A glutamate on a helix of the extracellular matrix regulator RemB, from Alicyclobacillus, met three consecutive residues of the starting nanobody's CDR3 loop. The site around it combined glutamines, further acidic residues and several hydrophobic side chains. All structures and binding changes here came from a computer model rating predicted interfaces, and none was measured.

RemB sequence: MFIHIGGDTMVALDDIIGIFPIRVQQEPAVQKLLERLEREERTQTVDVGEVKSMVLTDRTAYFSPISSATLKRRASILETSERIEFR

Starting nanobody (VHH): QVQLVESGGGSVQAGGSLRLSCAASGQTSNLFIMGWFRQAPGKEREGVAALRVSDSETYYADSVKGRFTVSLDNAKNTVYLQMNSLKPEDTALYYCAAIQVLTIRPLKPEAYRYWGQGTQVTVSA

Structure prediction before any mutation:
Amino acid sequence: MFIHIGGDTMVALDDIIGIFPIRVQQEPAVQKLLERLEREERTQTVDVGEVKSMVLTDRTAYFSPISSATLKRRASILETSERIEFR
Amino acid sequence: QVQLVESGGGSVQAGGSLRLSCAASGQTSNLFIMGWFRQAPGKEREGVAALRVSDSETYYADSVKGRFTVSLDNAKNTVYLQMNSLKPEDTALYYCAAIQVLTIRPLKPEAYRYWGQGTQVTVSA
């Protein structure tokens, strides 16, 4: 199952470590992580507009214009649909 | 959307001072870094100074250290650039810029998403 996070970017639900509001970058531990990821070229802004969320995966931190609340709701709907399909 | 409006540009003799202001409006709550850039005729846009909004950590180009000071008034969503001991080489169009995400390159124009229209600074000998 894949979730659209803005622009042309689709992310597999299984790869997602967390979906966070963009204000989490205020945390020192998050800043350290993002500095390392940026140096390794593992950050990506996925669309134009105001950045509202960060989607952290095993490979890449994505900055998305879609709110974390909206992305979490989309992920919950997809998990429910996947469970129904496997019945 | 974020709108940035610069003011305070003008003409001054070498050795003089100017203070630039940049008022941010719109969806400003997520701004992470605000910066000042400049572009002289025939040259590429270059970073001058930047400030991290959360804790006022500052960054300066070597060419302006000790002469320029960037500061923030959070209540007014306004960043300032105090320019002292101005030189003819400081003549340029000065831009305010802002981003909502962390960068290790706060003086690189490529990191910034929002830009003002610029204010002219002219320093005569």

Numbering runs sequentially along each chain, with no antibody scheme. Each trial was made from, and compared with, the best design so far, called the parent.

## Trial 1: Arg105His

Arg105His in CDR3 was predicted to leave binding about the same. The arginine had formed a salt bridge with that helical glutamate, RemB Glu38, which the shorter histidine only grazed. The charge pair therefore appeared dispensable. The starting design remained the parent.

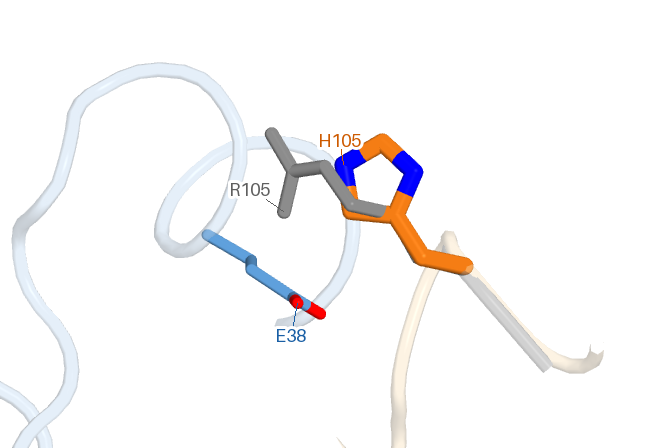
Arg105His is shown beside RemB Glu38, with the old side chain in gray, the new one in orange and the target in blue. Here and below, any dashes link polar atoms that lie close in one sampled model; the description keeps to bonds found in a majority of the models.

## Trial 2: Val101Phe

The CDR3 replacement Val101Phe underperformed in silico and was dropped. Valine had rested against RemB Val51 and Phe63, whereas the variant could not be placed reliably on the target. Phenylalanine is also hydrophobic, so its size or shape was the likelier problem.

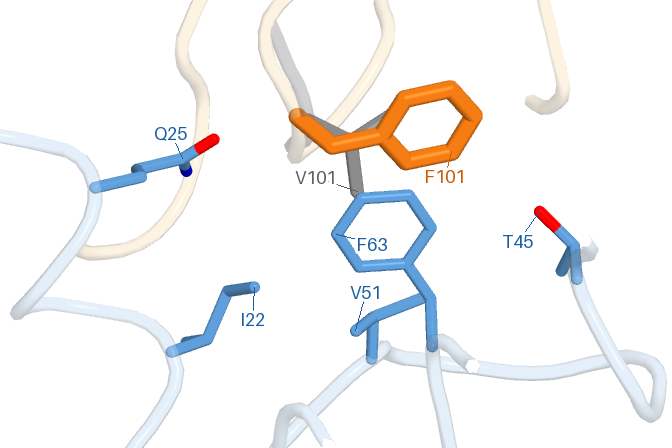
Val101Phe is shown with RemB Ile22, Gln25, Thr45, Val51 and Phe63.

## Trial 3: Phe32Val/Leu102Tyr/Arg113Thr

Phe32Val/Leu102Tyr/Arg113Thr was inferior by the score and was not kept. In CDR1, Phe32 had lain against RemB Gln25 and Gln31. In CDR3, Leu102 had contacted the target's Gln31, Leu34 and Glu35, while Arg113 had touched its Val48 and hydrogen-bonded to its Asp47 backbone. The variant gave no dependable complex, and with three contact positions changed, no single replacement could be blamed.

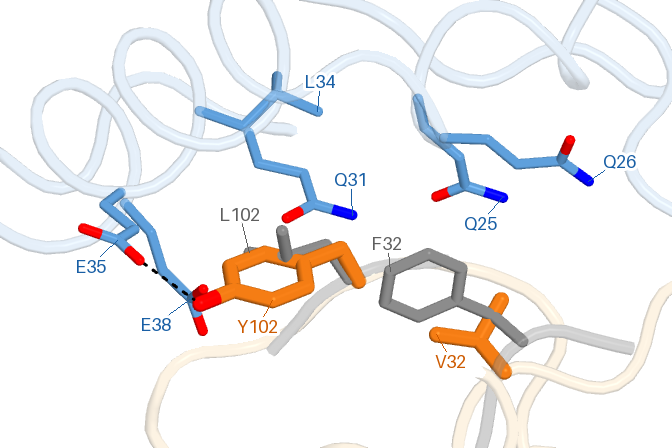
Leu102Tyr and Phe32Val appear with RemB Gln25, Gln26, Gln31, Leu34, Glu35 and Glu38.

## Trial 4: Val101Trp/Leu102Tyr/Ile104Arg

Val101Trp/Leu102Tyr/Ile104Arg, all in CDR3, was predicted to impair binding, so the parent stood. Ile104 had lain along RemB Glu35, Glu38 and Arg39, where an arginine would face a like charge as well as two acids. Three larger side chains may also have crowded the loop, but the variant's placement was too uncertain to show a cause.

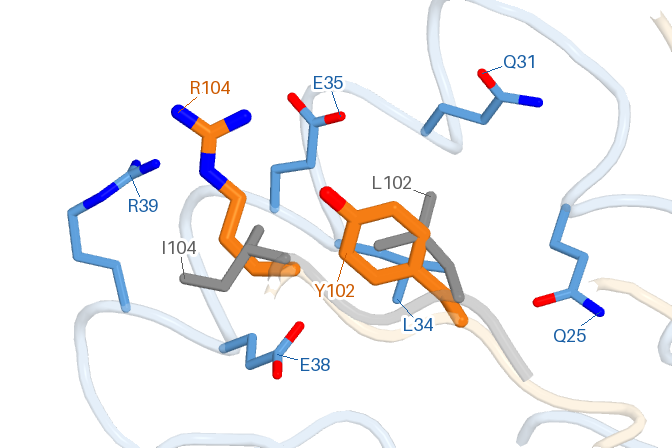
Leu102Tyr and Ile104Arg are overlaid on the parent's pose, near RemB Gln31, Leu34, Glu35, Glu38 and Arg39.

## Trial 5: Arg113Phe

With Arg113Phe in CDR3, the nanobody underperformed in silico, and the replacement was discarded. Phenylalanine's side chain cannot donate the hydrogen bond that arginine had made to the backbone of RemB Asp47. A nonpolar ring may have suited that polar spot poorly, although no trustworthy complex emerged to confirm it.

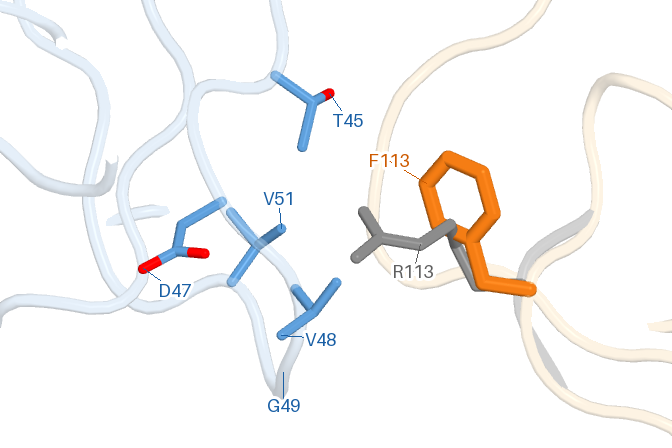
Arg113Phe is overlaid on the parent's pose, beside RemB Thr45, Asp47, Val48, Gly49 and Val51.

## Trial 6: Tyr114Gln

Tyr114Gln, at the end of CDR3, was level with the parent by the score and was not adopted. Tyrosine had only brushed RemB Gly49 and Glu50, and glutamine made no lasting contact. The neighbouring Arg113 gained packing against RemB Thr45, with no evident net benefit.

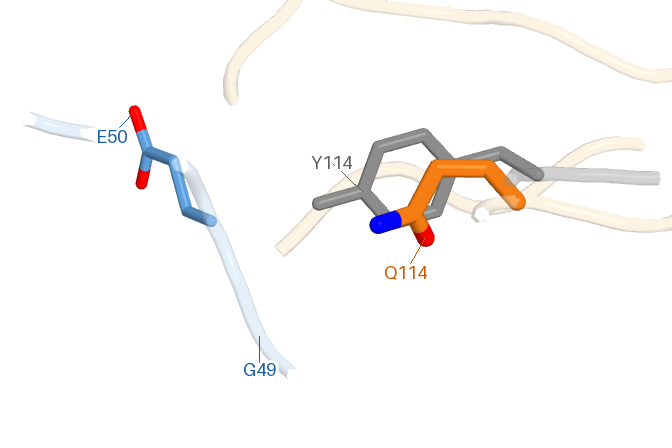
Tyr114Gln is drawn with RemB Gly49 and Glu50.

## Trial 7: Ser54Tyr/Val101Leu/Leu102Glu

Predicted binding was impaired by Ser54Tyr/Val101Leu/Leu102Glu, which was set aside. Ser54 in CDR2 had scarcely reached RemB Gln26, while the two CDR3 residues had covered hydrophobic surface. A glutamate at 102 would bring negative charge near RemB Leu34 and Glu35, a plausible penalty. However, the variant had no reliable pose, and the three effects could not be separated.

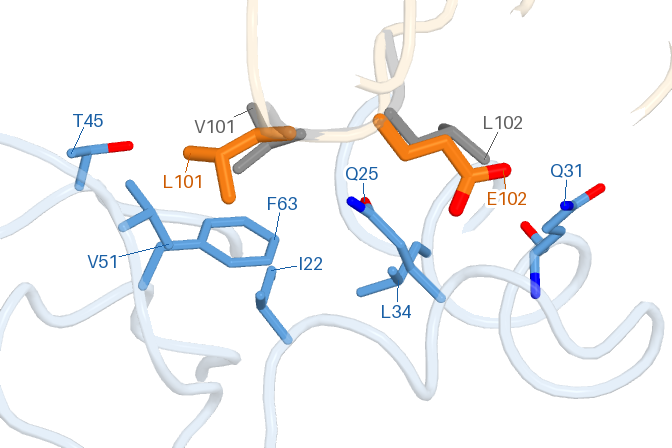
Leu102Glu and Val101Leu are overlaid on the parent's pose, among RemB Gln25, Gln31, Leu34, Val51 and Phe63.

## Trial 8: Tyr114Asn

Tyr114Asn roughly matched the parent in silico and was not retained. Like glutamine, asparagine gave up the faint contact with RemB Gly49 and Glu50. Elsewhere in the nanobody, Arg113 again gained RemB Thr45, and Asn30 lost its packing against RemB Ile22. The ring at 114 seemed to contribute little.

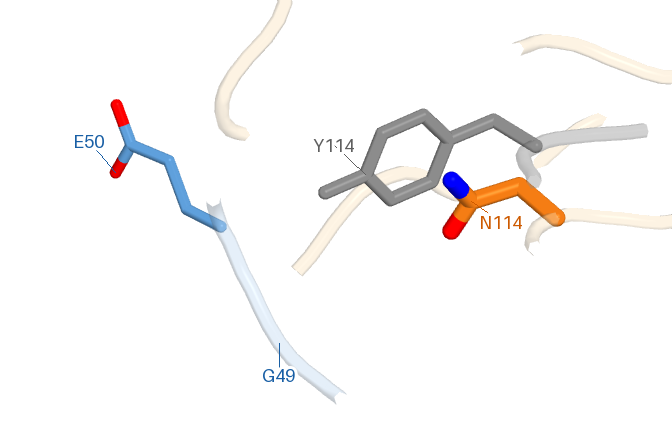
Tyr114Asn appears next to RemB Gly49 and Glu50.

## Trial 9: Arg113His

By the score, Arg113His made little difference, and the parent kept its arginine. Histidine lost the contacts with RemB Asp47 and Val48 and only skimmed the target's Thr45 and Val51. The nanobody's Asn30 also came away from RemB Ile22. Set beside the phenylalanine result, this suggested that polarity at 113 mattered more than one particular hydrogen bond.

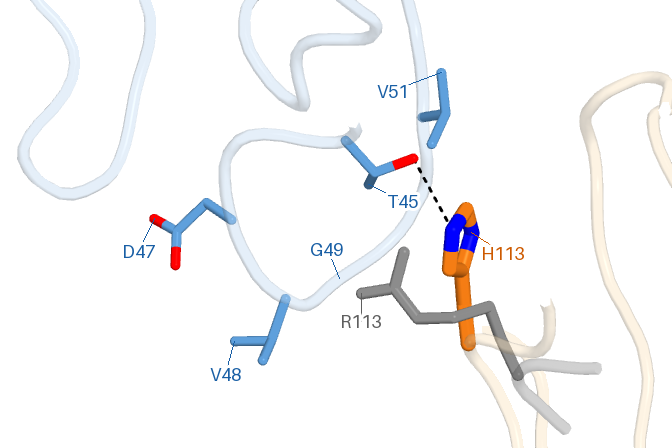
Arg113His is shown with RemB Thr45, Asp47, Val48, Gly49 and Val51.

## Trial 10: Val101Thr

Val101Thr was inferior to the parent by the score and was dropped. Threonine has nearly the shape of valine but carries a hydroxyl in place of one methyl, and that change left the model without a convincing complex. The patch formed by RemB Val51 and Phe63 probably needed a partner that was nonpolar as well as compact.

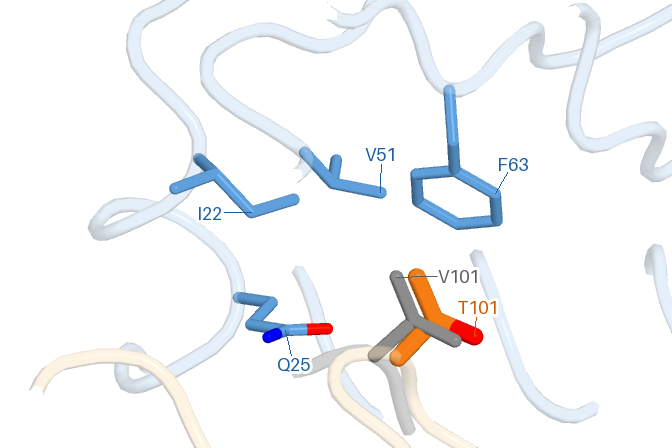
Val101Thr is drawn among RemB Ile22, Gln25, Val51 and Phe63.

## Trial 11: Leu102Phe

Leu102Phe in CDR3 was predicted to improve binding greatly, and the variant became the parent. Phenylalanine kept leucine's backbone hydrogen bond to RemB Gln25 and its packing against the target's Gln31, Leu34 and Glu35. Since the partners were the same, they did not explain the gain by themselves. The broad, flat ring may have covered that helical surface more fully.

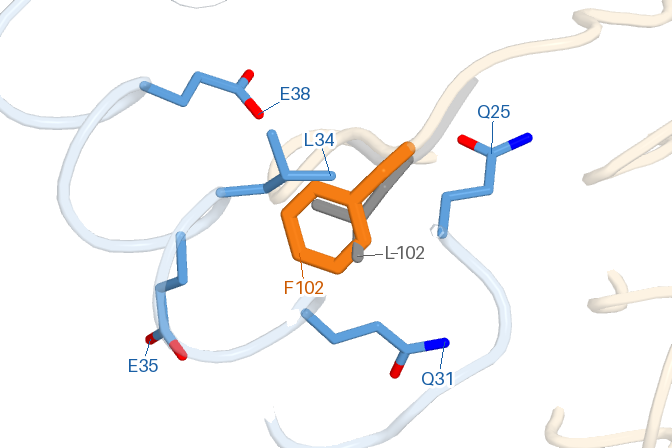
Leu102Phe is shown against RemB Gln25, Gln31, Leu34, Glu35 and Glu38.

## Trial 12: Arg105Tyr

Arg105Tyr performed about as well as the new parent in silico and was not taken forward. The salt bridge to RemB Glu38 gave way to packing against the same residue, and the nanobody's Phe32 lost a contact with RemB Gln26. As with histidine, a full positive charge seemed unnecessary.

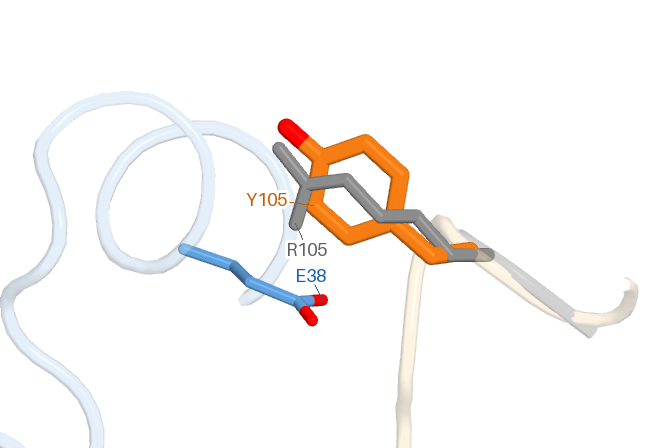
Arg105Tyr appears beside RemB Glu38.

## Trial 13: Arg113Leu

Arg113Leu was far inferior by the score and was discarded. In this parent, arginine made only glancing contact with RemB Asp47, Val48 and Gly49, yet the leucine variant could not be positioned with confidence. Such light contacts did not account for so large a loss, though the result fitted a preference for polar side chains here.

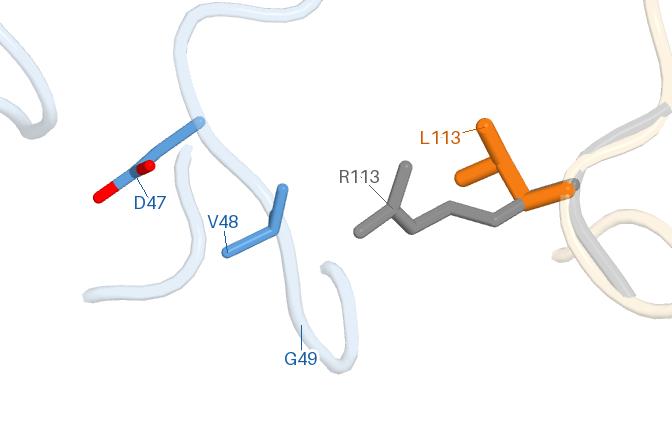
Arg113Leu is overlaid on the parent's pose, alongside RemB Asp47, Val48 and Gly49.

## Trial 14: Gln100Tyr

Gln100Tyr in CDR3 outperformed the parent by a wide margin in silico and was carried forward with Phe102. Glutamine had touched RemB Glu50 and hydrogen-bonded to the backbone of RemB Val51. Tyrosine gave up that bond, kept the backbone hydrogen bond to RemB Gln25, and lay along the target's Gly49, Glu50 and Val51. Glycine leaves its backbone exposed, which may have suited a flat ring. In CDR1, Ser29 gained a hydrogen bond to RemB Glu50, and Asn30 gained packing and a backbone hydrogen bond there, so part of the benefit may have been indirect.

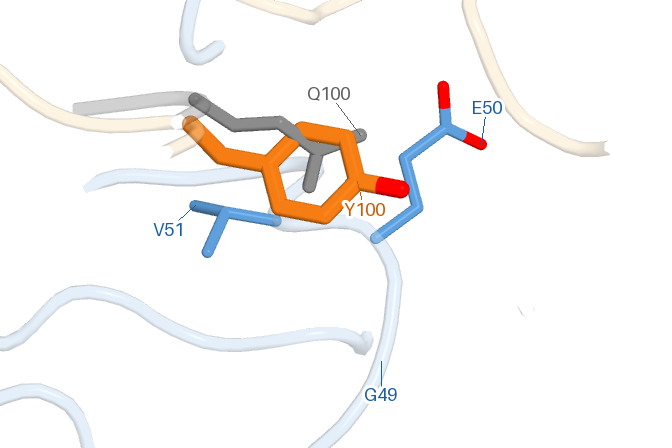
Gln100Tyr is drawn with RemB Gly49, Glu50 and Val51.

## Trial 15: Arg105Tyr

Repeated on the parent carrying Tyr100, Arg105Tyr left predicted binding essentially unchanged. Packing against RemB Glu38 again took the place of the salt bridge, apparently an even trade, and the parent stayed as it was.

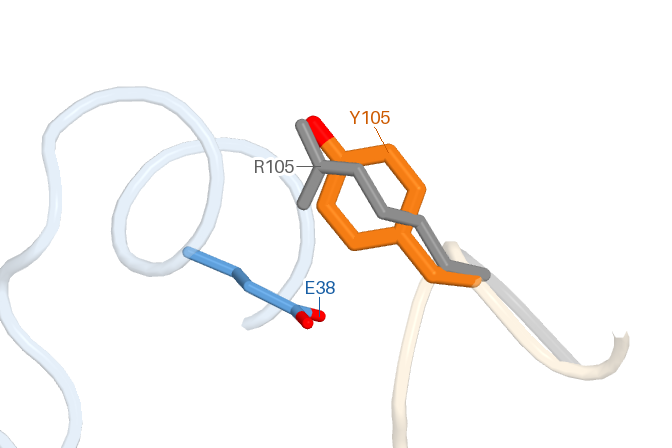
Arg105Tyr is shown next to RemB Glu38.

## Trial 16: Ser54Phe/Ile99Asn/Arg105Tyr

Ser54Phe/Ile99Asn/Arg105Tyr was superior by the score, and all three replacements were kept. In CDR2, Phe54 rested against RemB Gln26, as serine had in this parent. In CDR3, neither residue at 99 held a steady target contact, and Tyr105 again exchanged the salt bridge for packing against RemB Glu38. The nanobody's Asn30 lost a hydrogen bond to RemB Glu50, and its Phe32 lost contact with RemB Gln26.

Arg105Tyr alone had been neutral, so the gain presumably involved one or both of the other replacements. A larger surface against RemB Gln26 was one possibility, but no variant isolated it.

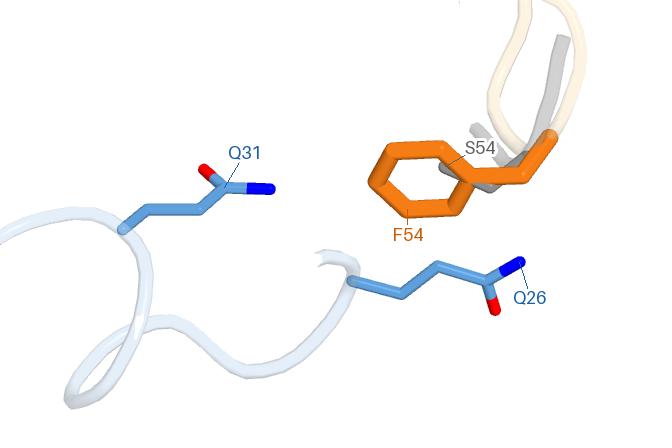
Ser54Phe is shown with RemB Gln26 and Gln31.

## The resulting design

The best design carried Ser54Phe/Ile99Asn/Gln100Tyr/Leu102Phe/Arg105Tyr. It far outperformed the starting nanobody in silico, and its interface was predicted with confidence.

Final sequence: QVQLVESGGGSVQAGGSLRLSCAASGQTSNLFIMGWFRQAPGKEREGVAALRVFDSETYYADSVKGRFTVSLDNAKNTVYLQMNSLKPEDTALYYCAANYVFTIYPLKPEAYRYWGQGTQVTVSA

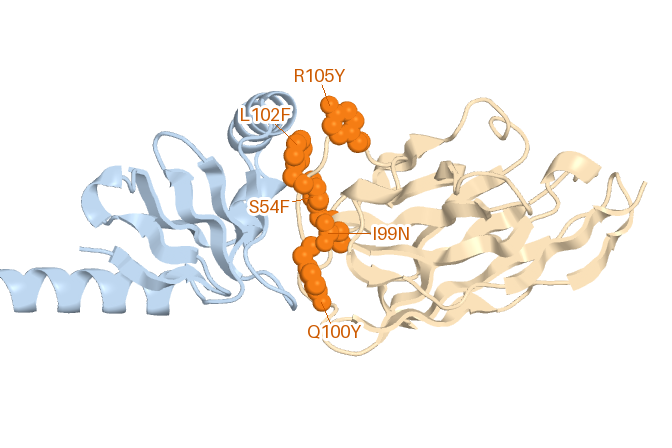
The whole complex is shown with RemB in pale blue, the nanobody in pale orange and the side chains that differ from the start as orange spheres.

## What RemB wants from a binder

The predictions favored an interface carried by CDR3, with a small hydrophobic residue between two aromatic ones: Tyr100 along the RemB loop from Gly49 to Val51, Val101 against RemB Val51 and Phe63, and Phe102 on the target helix bearing Gln31, Leu34 and Glu35. Around this core, Thr103 and Ile104 held RemB Glu38, and polar CDR1 residues engaged RemB Glu50, though none of these was varied alone. Binder position 105 accepted arginine, histidine or tyrosine, and 114 tolerated amides in the starting design. Phe54 and Asn99 were supported only in combination.

The predictions argued against a bulky or polar residue at binder position 101 and a hydrophobic one at 113, where arginine or histidine served. Tyrosine and glutamate at 102 appeared only in combinations that underperformed, so they remained suspect but unproven. Although the site was acidic, the largest predicted gains came from neutral aromatic rings at positions that already touched it.